# Nanobody mutations against a Fis family transcriptional regulator

The target is a Fis family transcriptional regulator from Chloroflexineae.

Target sequence: MPVTLAEVQQLAEQLTPAEQAQLIAHLARRLAETTLIEFPPIPGYSTEDVRSLAREALAVKLYAQGSVSAGWAAQTLGISRRAFLDLLGAYRVPEFDDQIDVAAEARHE

Starting nanobody, numbered sequentially along the chain: QVQLVESGGGSVQAGGSLRLSCAASGRTDSLYAMAWFRQAPGKERENVAVISLGSGSTYYAESVKGRFTISRDNAKNTVYLQMNSLKPEDTAVYYCAAALSFLGIRGRAEYYNYWGQGTQVTVSS

Predicted complex (target, then binder):
């Protein structure tokens, strides 16, 4: 079973104030070495799925623009390099109708 | 690399129930989502339900909410579609599909990498 935030909070409350300060400093150092992104809840989607989608989309974008290797992206996502390359097809699917911006279309015709 | 085999299709009277199964084999460890789609004669293929293999979250087309349940067997690479309160408009070929990308949660067929051959479901009046 994964550890929950509530369980960690209960254990942390049993530490001495000095130990609590040490834990805070340790976590702050680790967060300073981590990129955090806040995003509002999306209706109809679990938070876990949104996080996973965001991680995947970022890794794909960085790979597509040449900032990271396929190996780095795959390792970051916890999948094989082949699986990462195979999933890229989903990111080539058009997301918008060809009736995209009628105002912009009118200005350029 | 991934093979999907559906089973459980058949004919049933309106109001009845059927349970479809989809067994996945091959390199299934990188799959993120599995889904059921259906295609009635003369209609476009549509998503019915999606299950995230990571979180276990489920998503349903509005037309089947409350009647259909997608689930997975943790011990096997098998996904099920329990169909209750069946209606004649549920008559279709049902396809199991699997996606490597989290984009598959959106239930668009274009995001799905692997497809089964389909199983016929017929609901009589």
């Amino acid at each position: 079973m994964p550890v929950t935030l509530a369980e960690v909070q209960q254990l942390a409350e049993q530490l001495t104030p000095a130990e609590q300060a040490q834990l805070i400093a340790h976590l702050a150092r680790r967060l300073a070495e981590t990129t955090l992104i806040e995003f509002p809840p999306i209706p109809g989607y679990s938070t876990e799925d949104v996080r996973s989608l965001a991680r995947e989309a970022l890794a794909v974008k960085l790979y597509a623009q040449g900032s990271v290797s396929a190996g780095w992206a795959a390792q970051t996502l916890g999948i094989s390099r082949r699986a990462f390359l195979d999933l890229l097809g989903a990111y080539r699917v058009p997301e918008f109708d060809d009736q995209i911006d009628v105002a912009a279309e009118a200005r350029h015709e | 690399q991934v093979q999907l085999v559906e089973s459980g299709g058949g004919s049933v009277q309106a109001g009845g129930s059927l349970r479809l199964s989809c067994a996945a084999s091959g390199r299934t460890d990188s799959l993120y989502a599995m889904a059921w789609f259906r295609q009635a004669p003369g209609k476009e293929r549509e998503n019915v339900a999606v299950i995230s293999l990571g979180s276990g979250s489920t998503y349903y087309a509005e037309s089947v909410k409350g009647r259909f349940t997608i689930s997975r067997d943790n011990a096997k690479n098998t996904v099920y579609l329990q169909m209750n309160s069946l209606k004649p408009e549920d008559t279709a070929v049902y396809y199991c599909a699997a996606a490597l990308s989290f984009l598959g949660i959106r239930g668009r067929a274009e995001y799905y990498n692997y497809w089964g051959q389909g199983t016929q479901v017929t609901v009589s009046s």

Every structure and binding effect described here is a computed prediction, and nothing has been measured.

## Y111H

With Y111H in CDR3, predicted binding is essentially unchanged, so the starting sequence remains the working design. The binder's Tyr111 rests against target Ala90 and Val93 and hydrogen-bonds to Glu95, whereas histidine only grazes Ala90. Binder Arg106, Arg108 and Glu110 also let go of target residues 93 to 95, while CDR2 gains contacts. That stretch of the target may be dispensable, or the gains may offset its loss.

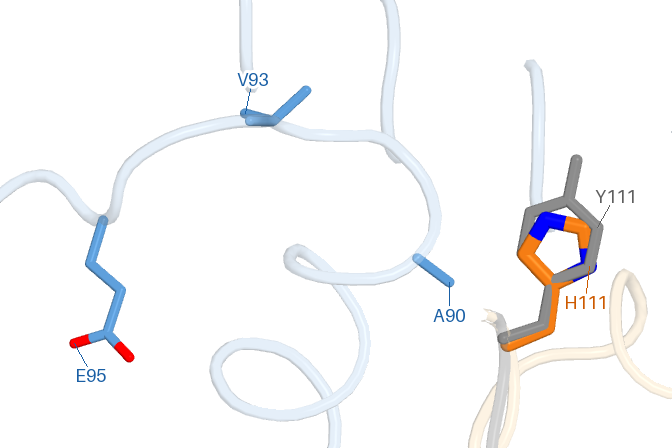
Y111H beside target Ala90, Val93 and Glu95, with the old side chain in gray, the new one in orange and target residues in blue. Dashes in these pictures mark polar contacts in a single prediction; some don't hold up in repeat predictions, and the text doesn't count them.

## S57K and I105H

Pairing S57K in CDR2 with I105H in CDR3 weakens predicted binding. In the working design, Ser57 hydrogen-bonds to target Ser46 and Asp49, and Ile105 lies against Tyr45 and Asp49. The candidate cannot be placed reliably, so its contacts are unknown and neither mutation can be singled out.

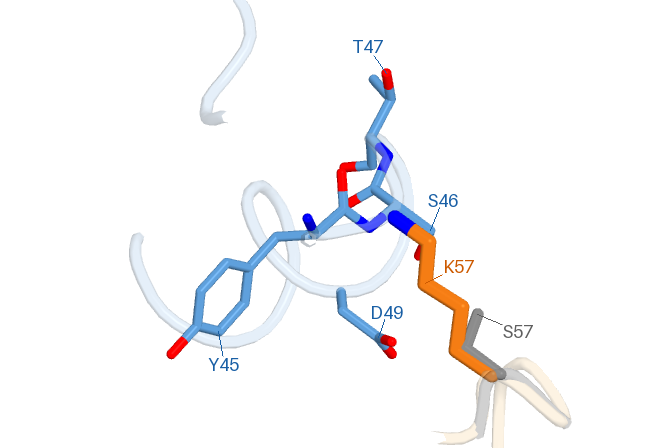
S57K near target Tyr45, Ser46 and Asp49, with the candidate laid onto the earlier design's pose.

## S101M

The CDR3 mutation S101M is predicted to bind worse. Ser101 hydrogen-bonds to Glu56 on a target helix, and methionine has no hydroxyl to do the same. The modelled complex becomes uncertain, plausibly because that bond is lost or the longer side chain lacks room.

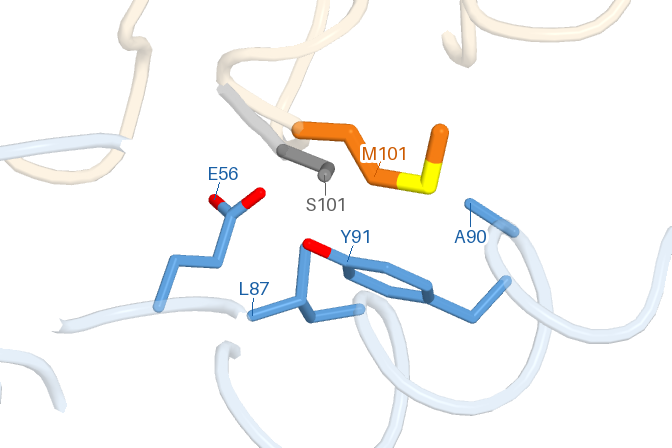
S101M among target Glu56, Leu87, Ala90 and Tyr91.

## I105L

Predicted binding is weaker with I105L in CDR3. Ile105 fits against target Tyr45 and Asp49, but with leucine no dependable arrangement emerges. The two residues are equally large and similarly hydrophobic, so the site seems sensitive to shape, perhaps to isoleucine's branch close to the backbone.

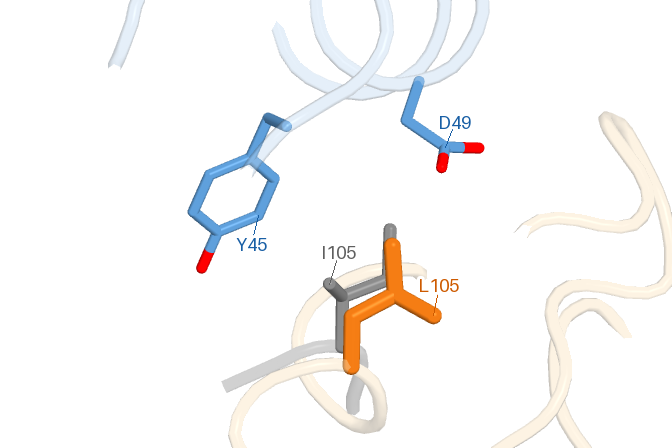
I105L next to target Tyr45 and Asp49.

## S101R and R106K

A candidate carrying S101R and R106K, both in CDR3, is predicted to bind worse. It replaces the serine bonded to target Glu56 and the arginine that forms a salt bridge with Glu95. Both new residues could in principle pair with glutamate, yet the model finds no convincing placement. Complementary charge is apparently not enough.

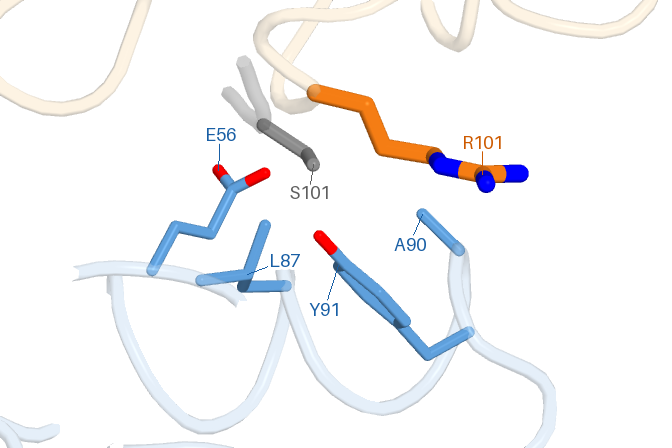
S101R with target Glu56, Leu87, Ala90 and Tyr91.

## Y59W and L100F

Y59W in CDR2 together with L100F in CDR3 gives weaker predicted binding. Tyr59 leans on target Tyr45 and hydrogen-bonds to Asp49, while Leu100 sits against helical Asp86 and Leu87. Both mutations add bulk, and tryptophan removes the tyrosine hydroxyl. Either could disturb the fit, but the complex is too uncertain to show which.

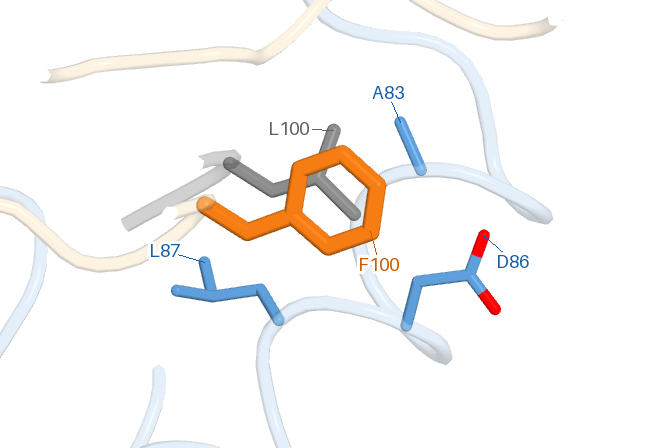
L100F beside target Ala83, Asp86 and Leu87.

## S30P and R106F

Predicted binding is much stronger with S30P in CDR1 and R106F in CDR3, and this candidate becomes the working design. Position 106 trades its salt bridge with target Glu95 for contact with Tyr45 and Leu53, a nonpolar surface well suited to a phenyl ring. Ser30 only brushes target Ile79, Ser80 and Ala83, whereas Pro30 settles against Ile79.

Nearby, binder Asp29 gains a hydrogen bond to Ser80 and contact with Ala83, and Tyr32 reaches Ile79. Contacts with target Val93 and Pro94 disappear. New hydrophobic packing probably outweighs these losses, though the two mutations' shares cannot be separated.

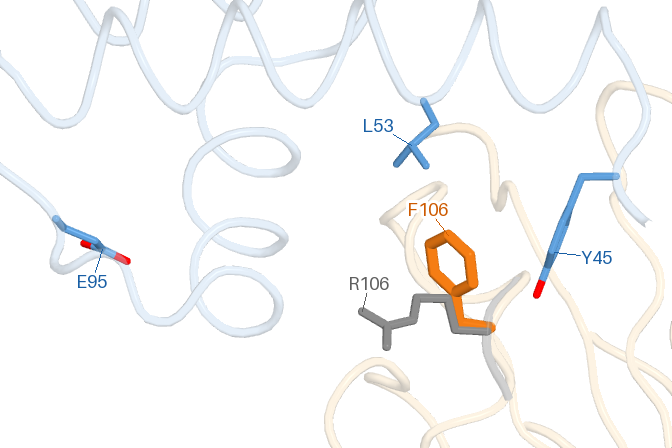
R106F with target Tyr45, Leu53 and Glu95.

## P30M and Y111M

Methionines in CDR1 and CDR3, P30M and Y111M, weaken predicted binding. Met111 keeps the tyrosine's contact with target Ala90. Met30, however, leaves Ile79 for Ala83 and Asp86, and binder Asp29 and Tyr32 lose their recently gained contacts. The changes cluster in CDR1, which suggests position 30 as the cause without isolating it.

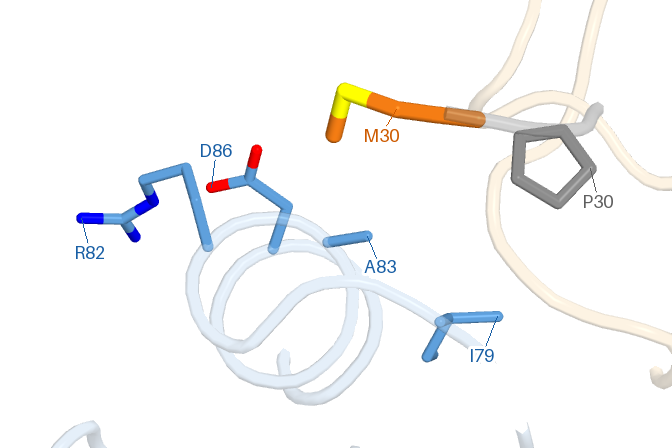
P30M near target Ile79, Arg82, Ala83 and Asp86.

## S101Y and F102N

The neighbouring CDR3 mutations S101Y and F102N are predicted to bind far worse. Both original residues hydrogen-bond to target Glu56, Ser101 directly and Phe102 through its backbone, and the phenyl ring covers Ser52, Leu53 and Glu56. The candidate has no reliable binding geometry. It enlarges a position that already disfavors methionine and shrinks the adjacent one, which may upset the fit of this part of the loop.

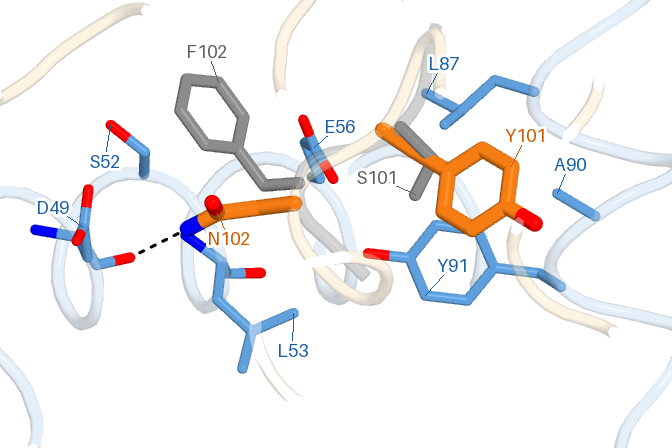
F102N and S101Y with target Ser52, Leu53, Glu56 and Tyr91.

## F102Q and Y111F

Predicted binding holds about level with F102Q and Y111F in CDR3, and the working design stays as it is. Gln102 covers the same target residues as phenylalanine, Ser52, Leu53 and Glu56, and retains the backbone hydrogen bond to Glu56. Phe111 still meets Ala90. Unless the effects cancel, neither the ring at 102 nor the hydroxyl at 111 is essential.

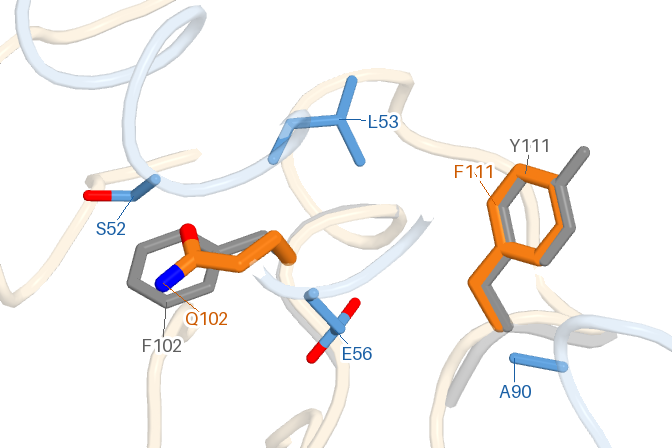
F102Q and Y111F against target Ser52, Leu53, Glu56 and Ala90.

## S57T and F102L

Combining S57T in CDR2 with F102L in CDR3 leads to weaker predicted binding. Thr57 preserves the hydrogen bond to target Ser46 and fits more closely against it. Leu102 keeps Ser52, Leu53 and the backbone bond to Glu56, but stops packing against Glu56. Binder Ile105 also loses Asp49, and Asn113 loses a hydrogen bond to the backbone of Asp86. CDR3 may be seated less well, though either mutation could be responsible.

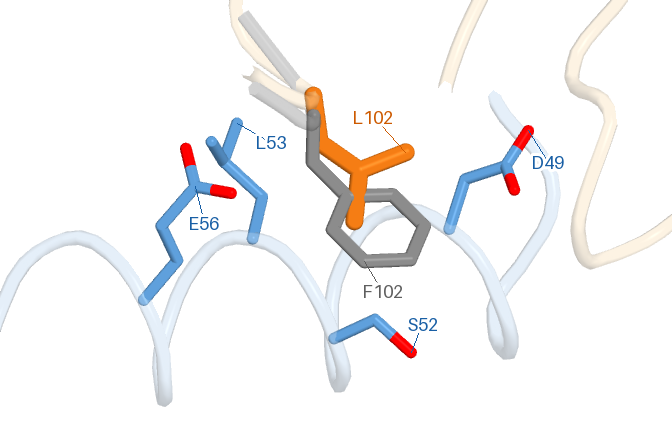
F102L beside target Asp49, Ser52, Leu53 and Glu56.

## S55K and I105W

With S55K in CDR2 and I105W in CDR3, predicted binding is much weaker. Ser55 touches target Glu48 and hydrogen-bonds to Asp49, the aspartate that Ile105 contacts along with Tyr45. The candidate's position on the target is unresolved. Two much larger side chains may crowd this area, whatever attraction lysine has for its acidic residues.

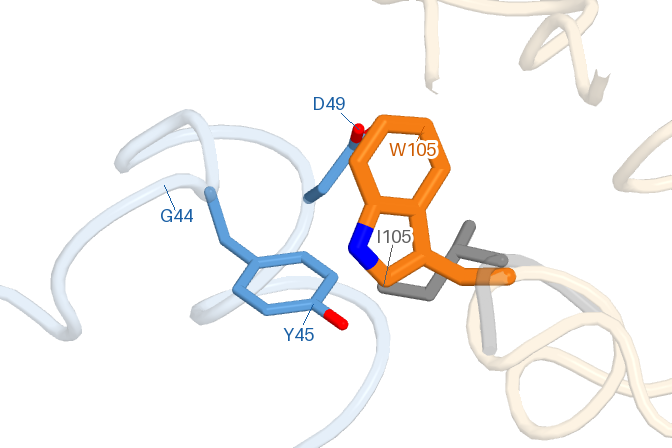
I105W near target Gly44, Tyr45 and Asp49, with the candidate laid onto the earlier design's pose.

## G54K

G54K in CDR2 makes no clear difference to predicted binding and is not carried forward. Gly54 hardly reaches target Glu48. Lysine lies against it without forming a salt bridge, while binder Ser57 loses its hydrogen bond to Ser46. There seems to be room for a long side chain here, but no net reward.

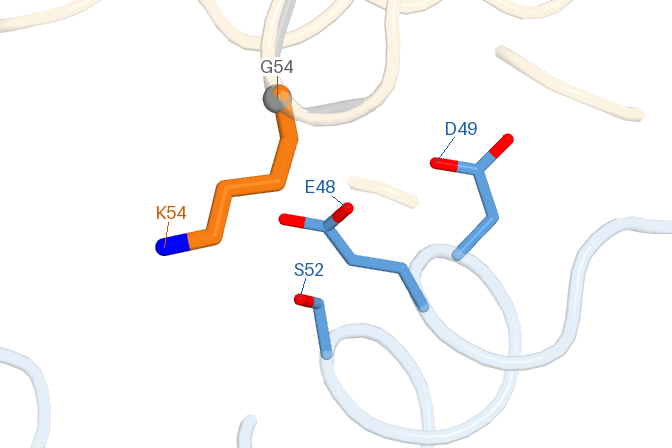
G54K with target Glu48, Asp49 and Ser52.

## S101D and Y111K

Introducing S101D and Y111K into CDR3 yields a candidate predicted to bind much worse. Aspartate replaces the serine bonded to target Glu56, and lysine replaces the ring resting on Ala90. No trustworthy complex results. Repulsion from Glu56 is a plausible contributor, although candidates with neutral or positive replacements for Ser101 also fare poorly, so losing serine itself may matter.

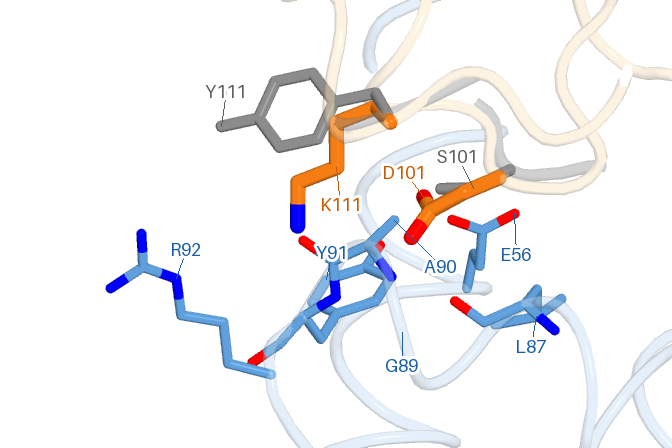
S101D and Y111K near target Glu56, Leu87, Ala90 and Tyr91, with the candidate laid onto the earlier design's pose.

## P30D and F102I

The candidate with P30D in CDR1 and F102I in CDR3 is predicted to bind better and becomes the working design. Asp30 keeps proline's contact with target Ile79 and takes over from binder Asp29, touching Ala83 and hydrogen-bonding to Ser80. A carboxylate is a good partner for this loop serine. Ile102 retains all of phenylalanine's contacts with Ser52, Leu53 and Glu56. Binder Tyr32 moves from Ile79 to target Ser52, where it forms a hydrogen bond. This comparison alone cannot assign the gain.

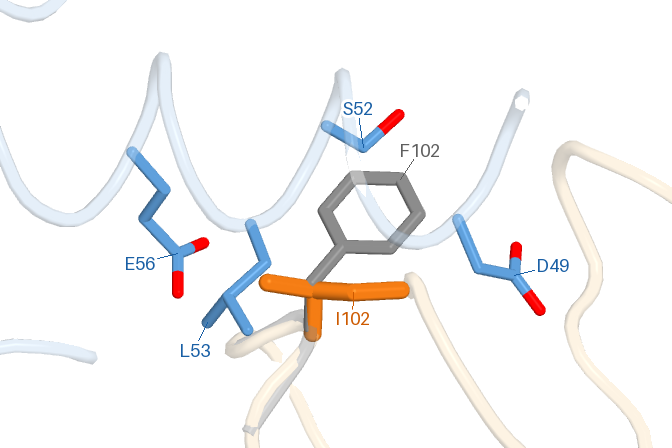
F102I against target Asp49, Ser52, Leu53 and Glu56.

## L103I and F106L

L103I and F106L, both in CDR3, make predicted binding weaker. Position 103 keeps target Tyr91 but exchanges Ala90 for Leu53. Leu106 still touches Tyr45 but falls short of Leu53, which the phenyl ring reaches. Binder Ile105 regains Asp49, but Asp30 and Tyr32 lose their hydrogen bonds to target Ser80 and Ser52. Both replacements are hydrophobic, so size and shape probably account for the decline.

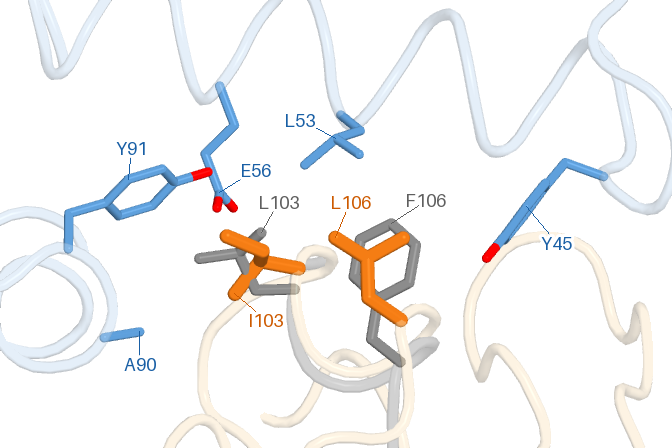
L103I and F106L among target Tyr45, Leu53, Ala90 and Tyr91.

## I102F

Reverting CDR3 with I102F weakens predicted binding, which shows that isoleucine is preferred in this background. Both residues contact target Ser52, Leu53 and Glu56 in the same ways. With phenylalanine, binder Tyr32 loses Ser52, while Ile105 gains Asp49 and Glu110 forms a salt bridge with target Arg92. These contacts do not clearly explain the preference, and isoleucine may simply fit the helix surface better.

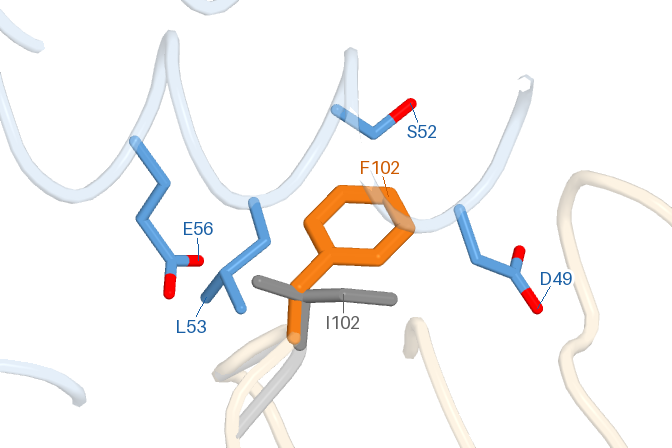
I102F with target Asp49, Ser52, Leu53 and Glu56.

## Y32R

Predicted binding is stronger with Y32R in CDR1, and the mutation is kept. Tyr32 touches and hydrogen-bonds to target Ser52, whereas Arg32 only skims Leu77, Gly78 and Ile79. Binder Ile105 recovers its contact with Asp49. The contacts leave the gain largely unexplained, though a positive charge may help generally near an acidic surface.

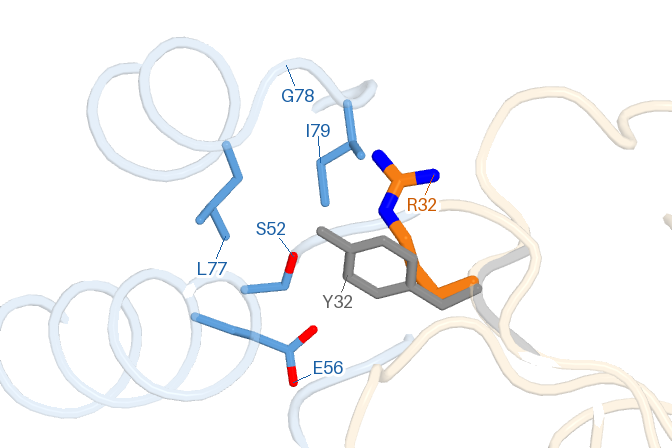
Y32R near target Ser52, Leu77, Gly78 and Ile79.

## The resulting design and what the target favors

The best design carries S30D, Y32R, F102I and R106F. It is predicted to bind far better than the starting nanobody, and its interface is modelled with confidence.

Final sequence: QVQLVESGGGSVQAGGSLRLSCAASGRTDDLRAMAWFRQAPGKERENVAVISLGSGSTYYAESVKGRFTISRDNAKNTVYLQMNSLKPEDTAVYYCAAALSILGIFGRAEYYNYWGQGTQVTVSS

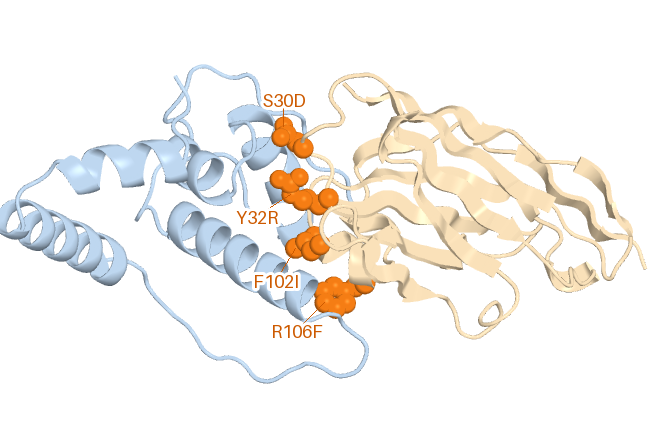
The whole final complex, with the target in pale blue, the binder in pale orange and side chains that differ from the start as orange spheres.

The predictions favor a largely hydrophobic CDR3 spread across the target's helices and the Tyr45 loop. Phe106 spans target Tyr45 and Leu53, Leu103 lies among Leu53, Ala90 and Tyr91, and Leu100 covers Ala83, Asp86 and Leu87. Shape matters as well as hydrophobicity: isoleucine is favored over leucine at binder position 105 and over phenylalanine at 102. Position 102 need not be nonpolar, since glutamine appears tolerated, and its backbone bonds to target Glu56 in every reliably modelled candidate.

Around this core, the predictions favor keeping the hydroxyl-bearing residues. Binder Ser101 bonds to target Glu56, and every candidate that replaces it fares worse. Binder Ser52, Ser55 and Tyr59 converge on target Asp49, and Ser57 bonds to Ser46, although none of these CDR2 residues is tested alone. In CDR1, Asp30 suits the target's Ile79 and Ser80 loop, and arginine is preferred to tyrosine at 32 despite little direct contact.

Binder positions 54 and 111 appear to offer some freedom, and contacts with target residues 93 to 95 look expendable. The predictions argue against replacing Ser101, reshaping Ile105, 103 and 106 on the assumption that similar hydrophobic residues are interchangeable, or swapping hydrogen-bonding serines for long basic side chains merely because the target is acidic.